Biochemist: The target is the putative tRNA (cytidine(34)-2'-O)-methyltransferase from Elusimicrobiota, possibly a single domain of it.
Target sequence: MNIVLINPEIPFNTGNIGRSCVATGTKLHLVGKLGFKIEDKEIRRSGLDYWVNLDYKTYKDFDGFLSSVENKESMFFFSTKGKKSFWDIKYPPDSYLIFGSESCGFPKEIYETYKEKLFTIPMTGPVRSLNLSTSAGVVLFEALRQQR
Starting antibody Fv, heavy chain and light chain: VH: DVQLQESGPSLVKPSQTLSLTCSVTGDSVTSGDWSWIRKFPGNRLEYMGFVFSDGITFYNPSLKSRISITRDTSKNQYYLDLNSVTTEDTATYYCANLLLTYWGQGTLVTVSA VL: DIVLTQSPATLSVTPGNSVSLSCRASQSIGSVLHWYQQKSHESPRLLIKYADELMSGIPSRFSGSGSGTDFTLSINSVETEDFGMYFCQQILTEHLTFGGGTKLEIK

Folding the sequences together gives this model.
């Protein structure tokens, strides 16, 4: 299972997602400029020594990441702009769960190119979106539930 | 673009609760992450706390027993409540997004008997 | 708490000269440091994020450098519009903190 963050902006959101990745044996892909180094001990807050076990890779841009993906049908993009529910996804074993930035979501070309692979987390309450680390956790554990 | 506007009292008595409102336009209060900052006399800034889009809050530990940040989705507003104020809470209060790229214009609150 | 110490507290400069403002963190914060400008009667404005990334619309005479514990904001050829307060700020943790500020004033 793979989590992909495109242009993540908030270091402690990325840190929380990294924890989920270590806990589940998930590979983390970081696309774009982060402004911080993921290996910095101070980014791994108190009690987060498990970051030494994080399997992760960084990429300059989305095209660099895309060239590393063998099966592009295993990519799934999550956004409030998705019209299909994430509940409807059938996850292959090595799925890529792809999330945009906290403030801007995805670049426009991703929305246009991958609109048939764009999914949403349905919200029945008064909240329009979830925090990035919450969204990643929800989607990751549903994908893992299917792999049981 | 996102616009933020603080409103509330300019004068609060010691021991009372300071309550401020931030009106958000150009984004939904439940789609962004929002914060409160204050600037003391002498130009020192203090980050007070923030609320995520999903309602989870984080407060400055020095204020944790006194501060509350809440939202009203129907009015597209978020709020600061600071309990048991003293004259040391006199400051200009700002609302802003979490990344501090959008700021309100600030409102001066004086705590005086 | 991550304490940010700015120096000098006040910096007097003749327009046209260049200056450097210092921010020192009490522990390593990687590159997770932002710089803000606040002019009289205005709200703070983000100049530089992540130590060295100049925000859109900020003049190229502004630049940032540093990592770990020592950070610098540089202004080449100070203009009269640059006078005001400058703050550094870290967002490494949920307990965000600011430096004490540097006042840039005309000499």
């Amino acid at each position: 299972m793979n989590i992909v963050l495109i242009n993540p902006e908030i270091p402690f959101n990325t840190g929380n997602i990294g924890r989920s990745c270590v806990a589940t044996g998930t590979k983390l892909h970081l696309v774009g400029k982060l402004g911080f180094k993921i290996e910095d001990k101070e980014i791994r807050r108190s009690g987060l020594d498990y970051w030494v076990n994080l399997d992760y890779k960084t990429y300059k841009d989305f095209d660099g990441f895309l060239s590393s993906v063998e099966n592009k049908e295993s990519m799934f993009f999550f956004s409030t702009k998705g019209k299909k529910s994430f509940w409807d996804i059938k996850y292959p074993p090595d799925s890529y769960l792809i999330f945009g930035s906290e403030s801007c979501g995805f670049p426009k070309e991703i929305y246009e190119t991958y609109k048939e692979k764009l999914f949403t987390i349905p919200m029945t309450g008064p909240v329009r979106s979830l925090n990035l680390s919450t969204s990643a956790g929800v989607v990751l554990f549903e994908a893992l539930r299917q792999q049981r | 673009d996102v616009q933020l506007q603080e409103s509330g009292p300019s004068l609060v008595k010691p021991s009372q609760t300071l309550s401020l409102t931030c009106s958000v336009t150009g984004d939904s209060v439940t789609s962004g992450d929002w914060s409160w900052i204050r600037k003391f006399p002498g130009n020192r800034l203090e980050y007070m706390g923030f609320v995520f889009s999903d309602g989870i809050t984080f407060y400055n530990p020095s204020l944790k027993s006194r501060i509350s940040i809440t939202r009203d989705t129907s009015k597209n507003q978020y709020y600061l409540d600071l309990n048991s104020v003293t004259t040391e809470d006199t400051a200009t209060y700002y609302c802003a997004n979490l990344l501090l790229t959008y700021w309100g214009q600030g409102t001066l609150v004086t705590v005086s008997a | 708490d991550i304490v940010l110490t700015q120096s000098p507290a006040t910096l007097s400069v003749t327009p046209g000269n260049s200056v450097s403002l210092s921010c020192r963190a009490s522990q390593s914060i990687g590159s997770v440091l932002h710089w803000y400008q606040q002019k009289s009667h205005e709200s703070p404005r983000l100049l530089i994020k992540y130590a060295d990334e100049l925000m859109s619309g900020i003049p190229s005479r502004f630049s940032g450098s540093g990592s770990g514990t020592d950070f610098t904001l540089s202004i080449n050829s100070v203009e009269t519009e640059d006078f005001g307060m400058y703050f550094c700020q870290q967002i490494l943790t949920e307990h965000l903190t600011f430096g004490g500020g540097t006042k840039l004033e005309i000499k």
No laboratory measurements lie behind this discussion: the structures and the binding effects are all computational predictions. Numbering each chain sequentially from its first residue, take the light-chain replacement V32Y, in CDR-L1. If that mutant were built, would it beat the parent sequence at binding the target?

Structural biologist: Most likely, yes; it is predicted to bind better. Light-chain V32 packs against target P11 and F36, while Y32 packs against P11 and L34. A plausible reason is that the larger aromatic ring offers more surface to these nonpolar neighbors. V32Y is carried forward into the parent sequence.

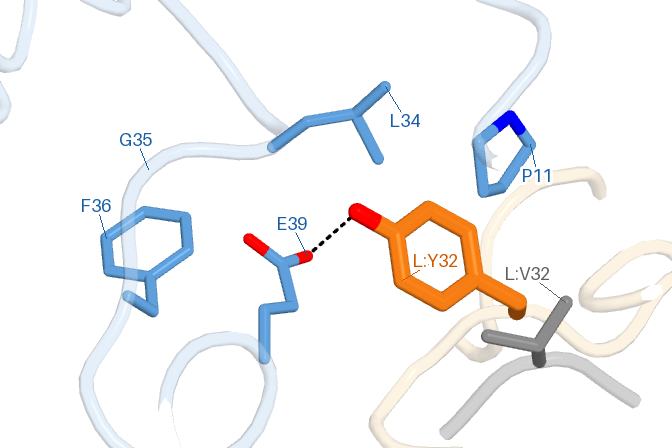
Light-chain V32Y, with the old side chain in gray, the new one in orange and target residues P11, L34, G35, F36 and E39 in blue. Only one of the repeated predictions is pictured each time, with dashes for its possible hydrogen bonds; the discussion ignores those that don't recur across predictions.

Biochemist: With Y32 in place, consider light-chain L92I in CDR-L3. For binding to the target, is it an upgrade or a downgrade?

Structural biologist: Neither; the prediction is a sideways move. L92 makes only slight contact with target P11 and F12, and I92 does much the same, adding a marginal touch on I43. Light-chain Y50 also comes to pack on K37. The two side chains are alike in size and polarity, which probably explains the tie. L92 stays.

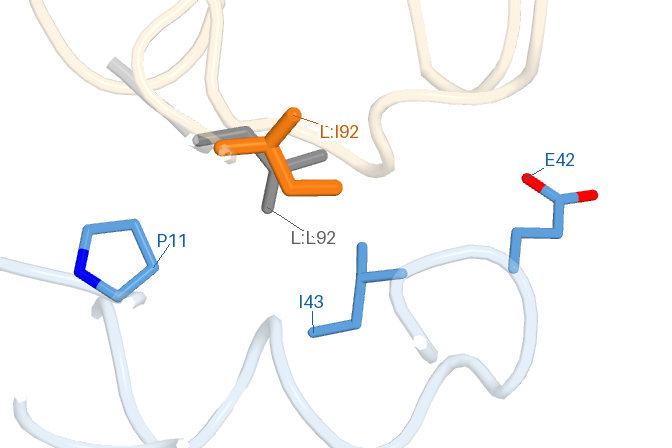
Light-chain L92I beside target residues P11, E42 and I43.

Biochemist: Now the heavy chain: S53V, in CDR-H2. Is this mutant a stronger binder than the parent sequence, or a weaker one?

Structural biologist: A stronger binder, by prediction. S53 forms a hydrogen bond with target S129. V53 gives that up and packs against S129 and L130 instead. The likely inference is that nonpolar contact is worth more here than the polar one it replaces. S53V joins the parent sequence.

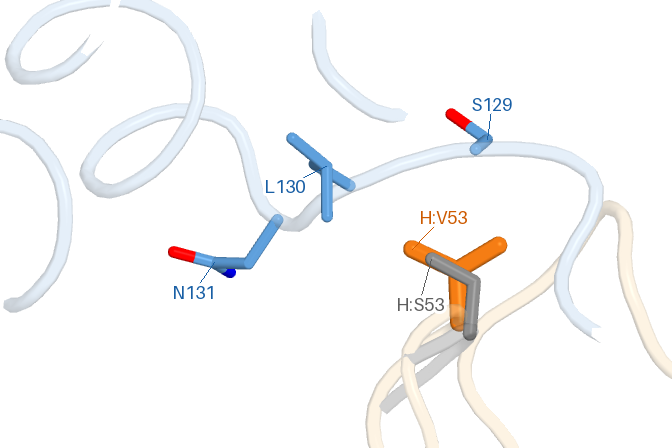
Heavy-chain S53V beside target residues S129, L130 and N131.

Biochemist: Two light-chain replacements together: G30L in CDR-L1 and L92W in CDR-L3. Does G30L/L92W disrupt the antibody's association with the target?

Structural biologist: No, association is predicted to be promoted. G30 has no side chain and only grazes target E39, whereas L30 packs on E42. L92 packs on E42 in this parent, whereas W92 reaches P11 and L48. The whole antibody also shifts on the target: light-chain S28 now packs on S46, L96 packs on F12, and the backbone of Y50 hydrogen-bonds to K37. Added nonpolar bulk probably helps, but the pair was tested only together, so the credit can't be divided. Both are kept.

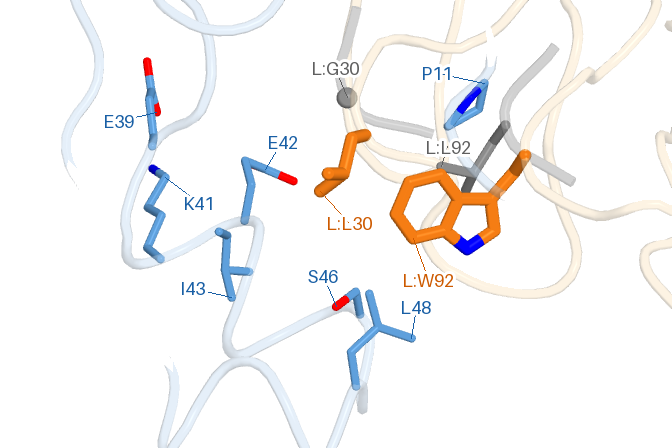
Light-chain G30L and L92W beside target residues P11, E39, K41, E42, I43, S46 and L48.

Biochemist: In that new setting, what about light-chain Y32V, which puts the original valine back? Would it beat the parent sequence at binding the target?

Structural biologist: Probably not; it is expected to fall short. Y32 packs on target P11 and L34, and V32 on P11 and F36. Light-chain S31 gains a hydrogen bond to the backbone of K37. Y50, however, leaves E9 and L34 for G35 and F36, and its backbone loses the hydrogen bond to K37. The smaller, non-aromatic side chain probably fills this site less well, in line with the gain from V32Y. Y32 stays.

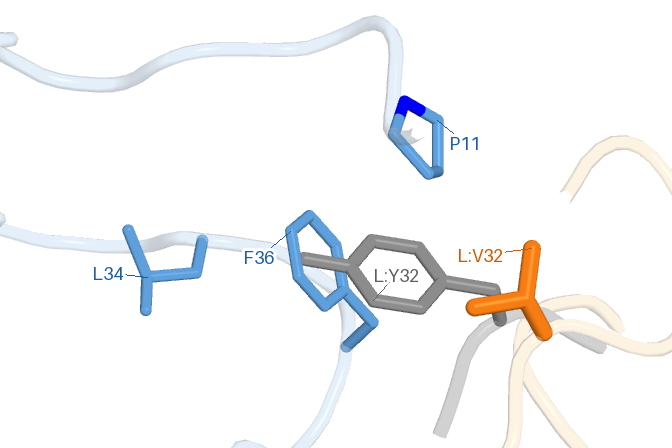
Light-chain Y32V beside target residues P11, L34 and F36.

Biochemist: And an acid at the same place, light-chain Y32D: an upgrade or a downgrade?

Structural biologist: A downgrade, and a large one by prediction. D32 still packs on target P11 but loses L34. Light-chain S31 now packs on K37, while Y50 moves onto G35, losing E9, L34 and its backbone hydrogen bond to K37. The likely problem is a small, charged group facing nonpolar residues. Y32 stays.

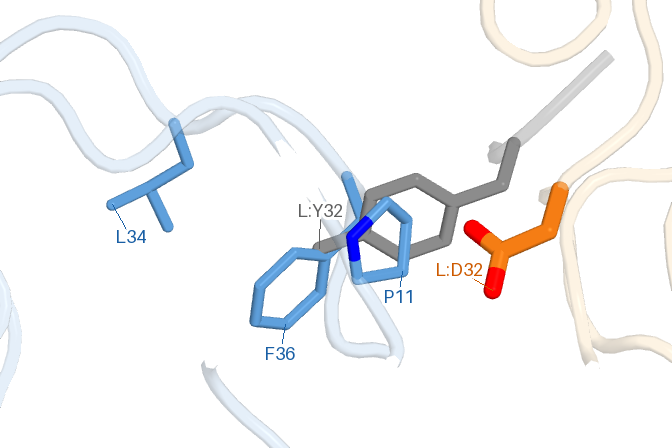
Light-chain Y32D beside target residues P11, L34 and F36.

Biochemist: Next, a replacement in each chain: heavy-chain F50L in CDR-H2 and light-chain D52Y in CDR-L2. Is the F50L/D52Y mutant a stronger binder than the parent sequence, or a weaker one?

Structural biologist: A much weaker one, according to the prediction. Heavy-chain F50 packs on target F12, but L50 keeps no lasting contact. Light-chain D52 forms a salt bridge with K37, and Y52 only packs on that lysine. Light-chain L96 also loses F12, and the backbone of Y50 loses its hydrogen bond to K37. Losing an aromatic contact and a charge pair could both matter, but the blame can't be split. Neither replacement is kept.

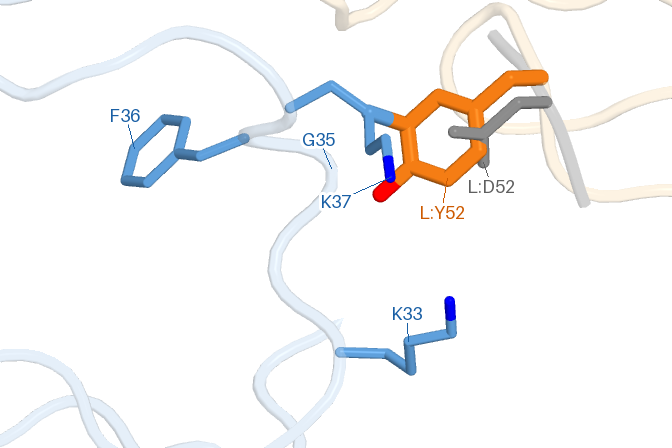
Light-chain D52Y beside target residues K33, G35, F36 and K37.

Biochemist: Light-chain H95N, in CDR-L3: does it disrupt association with the target?

Structural biologist: No, association is predicted to be unaffected. Neither H95 nor N95 has a lasting contact with the target, so the swap probably has little to act on. H95 stays.

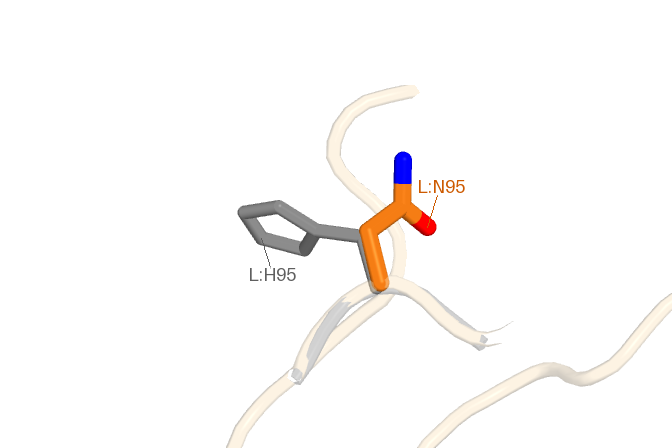
Light-chain H95N, with no target residue close enough to be drawn.

Biochemist: Another light-chain pair: S31L in CDR-L1 and L96M in CDR-L3. Would S31L/L96M beat the parent sequence at binding the target?

Structural biologist: Most likely, yes; the predicted binding is better. S31 only brushes target L34 and K37, while L31 packs on both and on I38. L96 packs on F12, and M96 hardly meets it. Elsewhere, light-chain L30 now packs on I38 and I43 and heavy-chain L99 on I10, though the backbone of light-chain Y50 loses its hydrogen bond to K37. The contacts suggest that the nonpolar L31 helps, but no single replacement separates it from M96. Both enter the parent sequence.

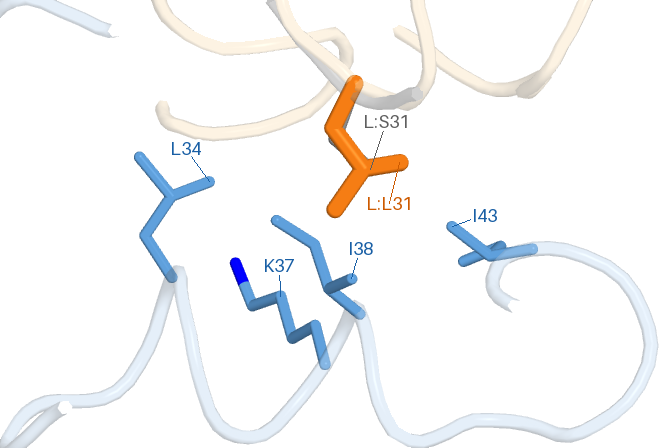
Light-chain S31L beside target residues L34, K37, I38 and I43.

Biochemist: Light-chain S28A, also in CDR-L1: an upgrade or a downgrade?

Structural biologist: Neither; the two are predicted to be level. S28 packs on target S46, and A28 scarcely reaches it. That contact probably contributes little to binding. S28 stays.

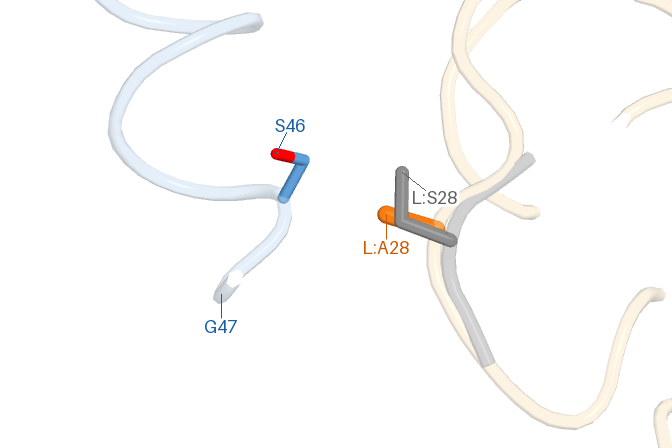
Light-chain S28A beside target residues S46 and G47.

Biochemist: Two light-chain positions seen before, now with aliphatic side chains: Y32I and W92V. Is Y32I/W92V a stronger binder than the parent sequence, or a weaker one?

Structural biologist: A far weaker one, by prediction. Y32 packs on target P11, L34 and I38, but I32 keeps only P11. W92 packs on P11, while V92 merely skims F12. Heavy-chain L98 gains F12, and light-chain Y50 gains P11 and G35. Against that, Y50 loses E9, L31 loses L34, and the D52 salt bridge with K37 is gone. Removing two aromatic rings probably costs nonpolar surface, though the shares are unknown. Y32 and W92 both stay.

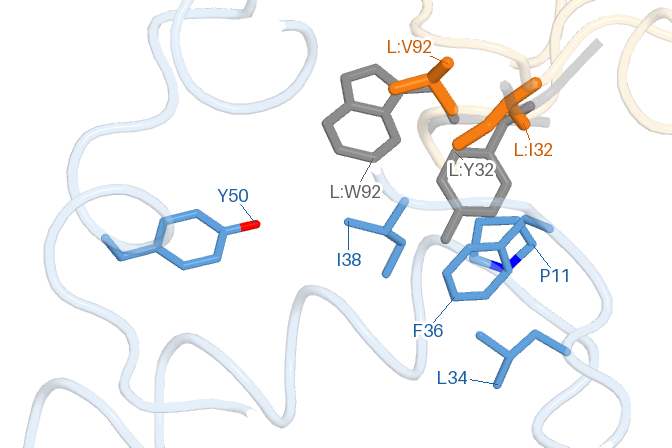
Light-chain Y32I and W92V beside target residues P11, L34, F36, I38 and Y50.

Biochemist: In the heavy chain, D33L in CDR-H1 with F50P in CDR-H2. Does D33L/F50P disrupt association with the target?

Structural biologist: Yes, association is predicted to be severely disrupted. The model finds no reliable placement for this mutant, so its new contacts can't be read. In the parent, F50 packs on target F12, and D33 makes only slight contact with I10. Losing the aromatic ring at F50 may contribute, but the pair leaves the cause open. Neither replacement is kept.

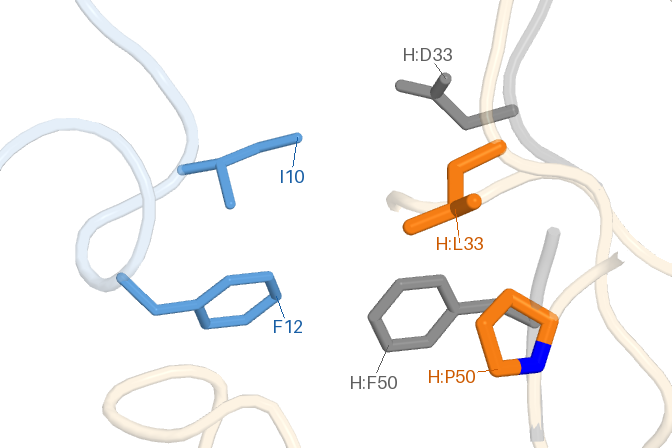
Heavy-chain D33L and F50P, laid onto the parent's pose, beside target residues I10 and F12.

Biochemist: One from each chain: heavy-chain L98G in CDR-H3 and light-chain Y32I. Would L98G/Y32I beat the parent sequence?

Structural biologist: Probably not; it is expected to fall far short. Again the modelled complex is too uncertain to show new contacts. In the parent, heavy-chain L98 packs on target I10, and light-chain Y32 on P11, L34 and I38. Glycine removes one nonpolar side chain and isoleucine removes an aromatic ring, so both may hurt, in unknown proportion. L98 and Y32 stay.

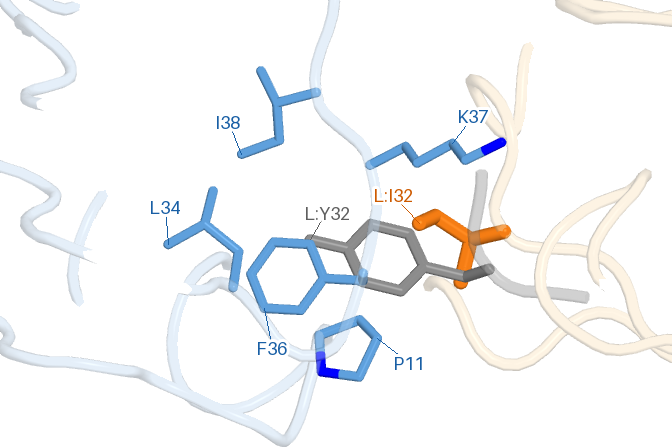
Light-chain Y32I beside target residues P11, L34, F36, K37 and I38.

Biochemist: Light-chain E94W, in CDR-L3: an upgrade or a downgrade?

Structural biologist: A downgrade, and a large one by prediction. E94 packs on target F12, but W94 has no trustworthy modelled position. The contacts don't explain the loss; tryptophan's bulk is one possible cause. E94 stays.

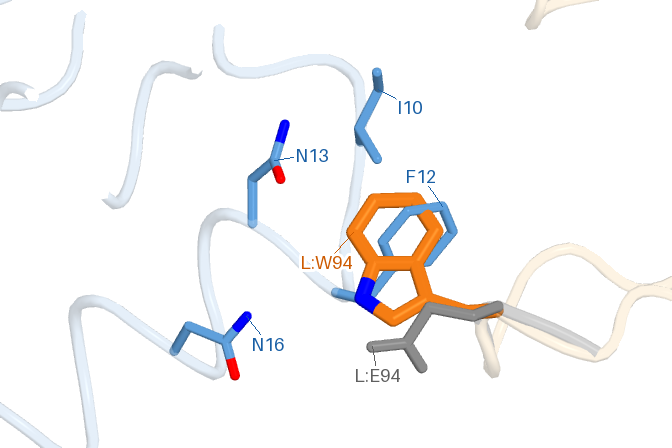
Light-chain E94W, laid onto the parent's pose, beside target residues I10, F12, N13 and N16.

Biochemist: Which sequence stands at the end, and what does this target want from a binder?

Structural biologist: The best design carries heavy-chain S53V and light-chain V32Y, G30L, L92W, S31L and L96M. It is predicted to bind far better than the starting antibody.
Final heavy chain and light chain: VH: DVQLQESGPSLVKPSQTLSLTCSVTGDSVTSGDWSWIRKFPGNRLEYMGFVFVDGITFYNPSLKSRISITRDTSKNQYYLDLNSVTTEDTATYYCANLLLTYWGQGTLVTVSA VL: DIVLTQSPATLSVTPGNSVSLSCRASQSILLYLHWYQQKSHESPRLLIKYADELMSGIPSRFSGSGSGTDFTLSINSVETEDFGMYFCQQIWTEHMTFGGGTKLEIK

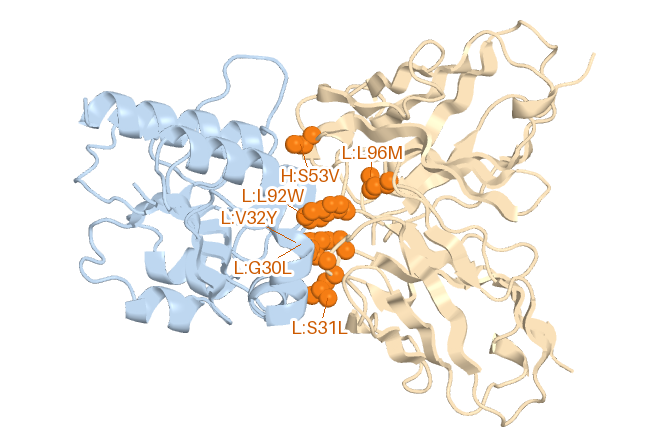
The whole final complex, with the target in pale blue, the antibody in pale orange and the side chains that differ from the start as orange spheres.

Structural biologist: The predictions favor a largely nonpolar light-chain surface against target P11, L34, I38 and I43. Light-chain position 32 is the clearest case: it wants tyrosine, valine is weaker, and aspartate is much worse. Leucines at 30 and 31 and tryptophan at 92 suit the same surface, though each arrived with a partner.

On the heavy chain, V53 suits S129 better than serine does. F50 on F12 and L98 on I10 look worth keeping, but they were changed only in pairs. Polar groups still have a place: light-chain D52 and E53 form salt bridges with K37, and heavy-chain D54 hydrogen-bonds to the backbone of N131. Of these, only D52 was tested, and only with a partner.

The predictions advise against a charge at light-chain 32, tryptophan at light-chain 94, and giving up the aromatic ring at heavy-chain 50. Light-chain 28 and 95 tolerated the single changes tried, so they offer little leverage.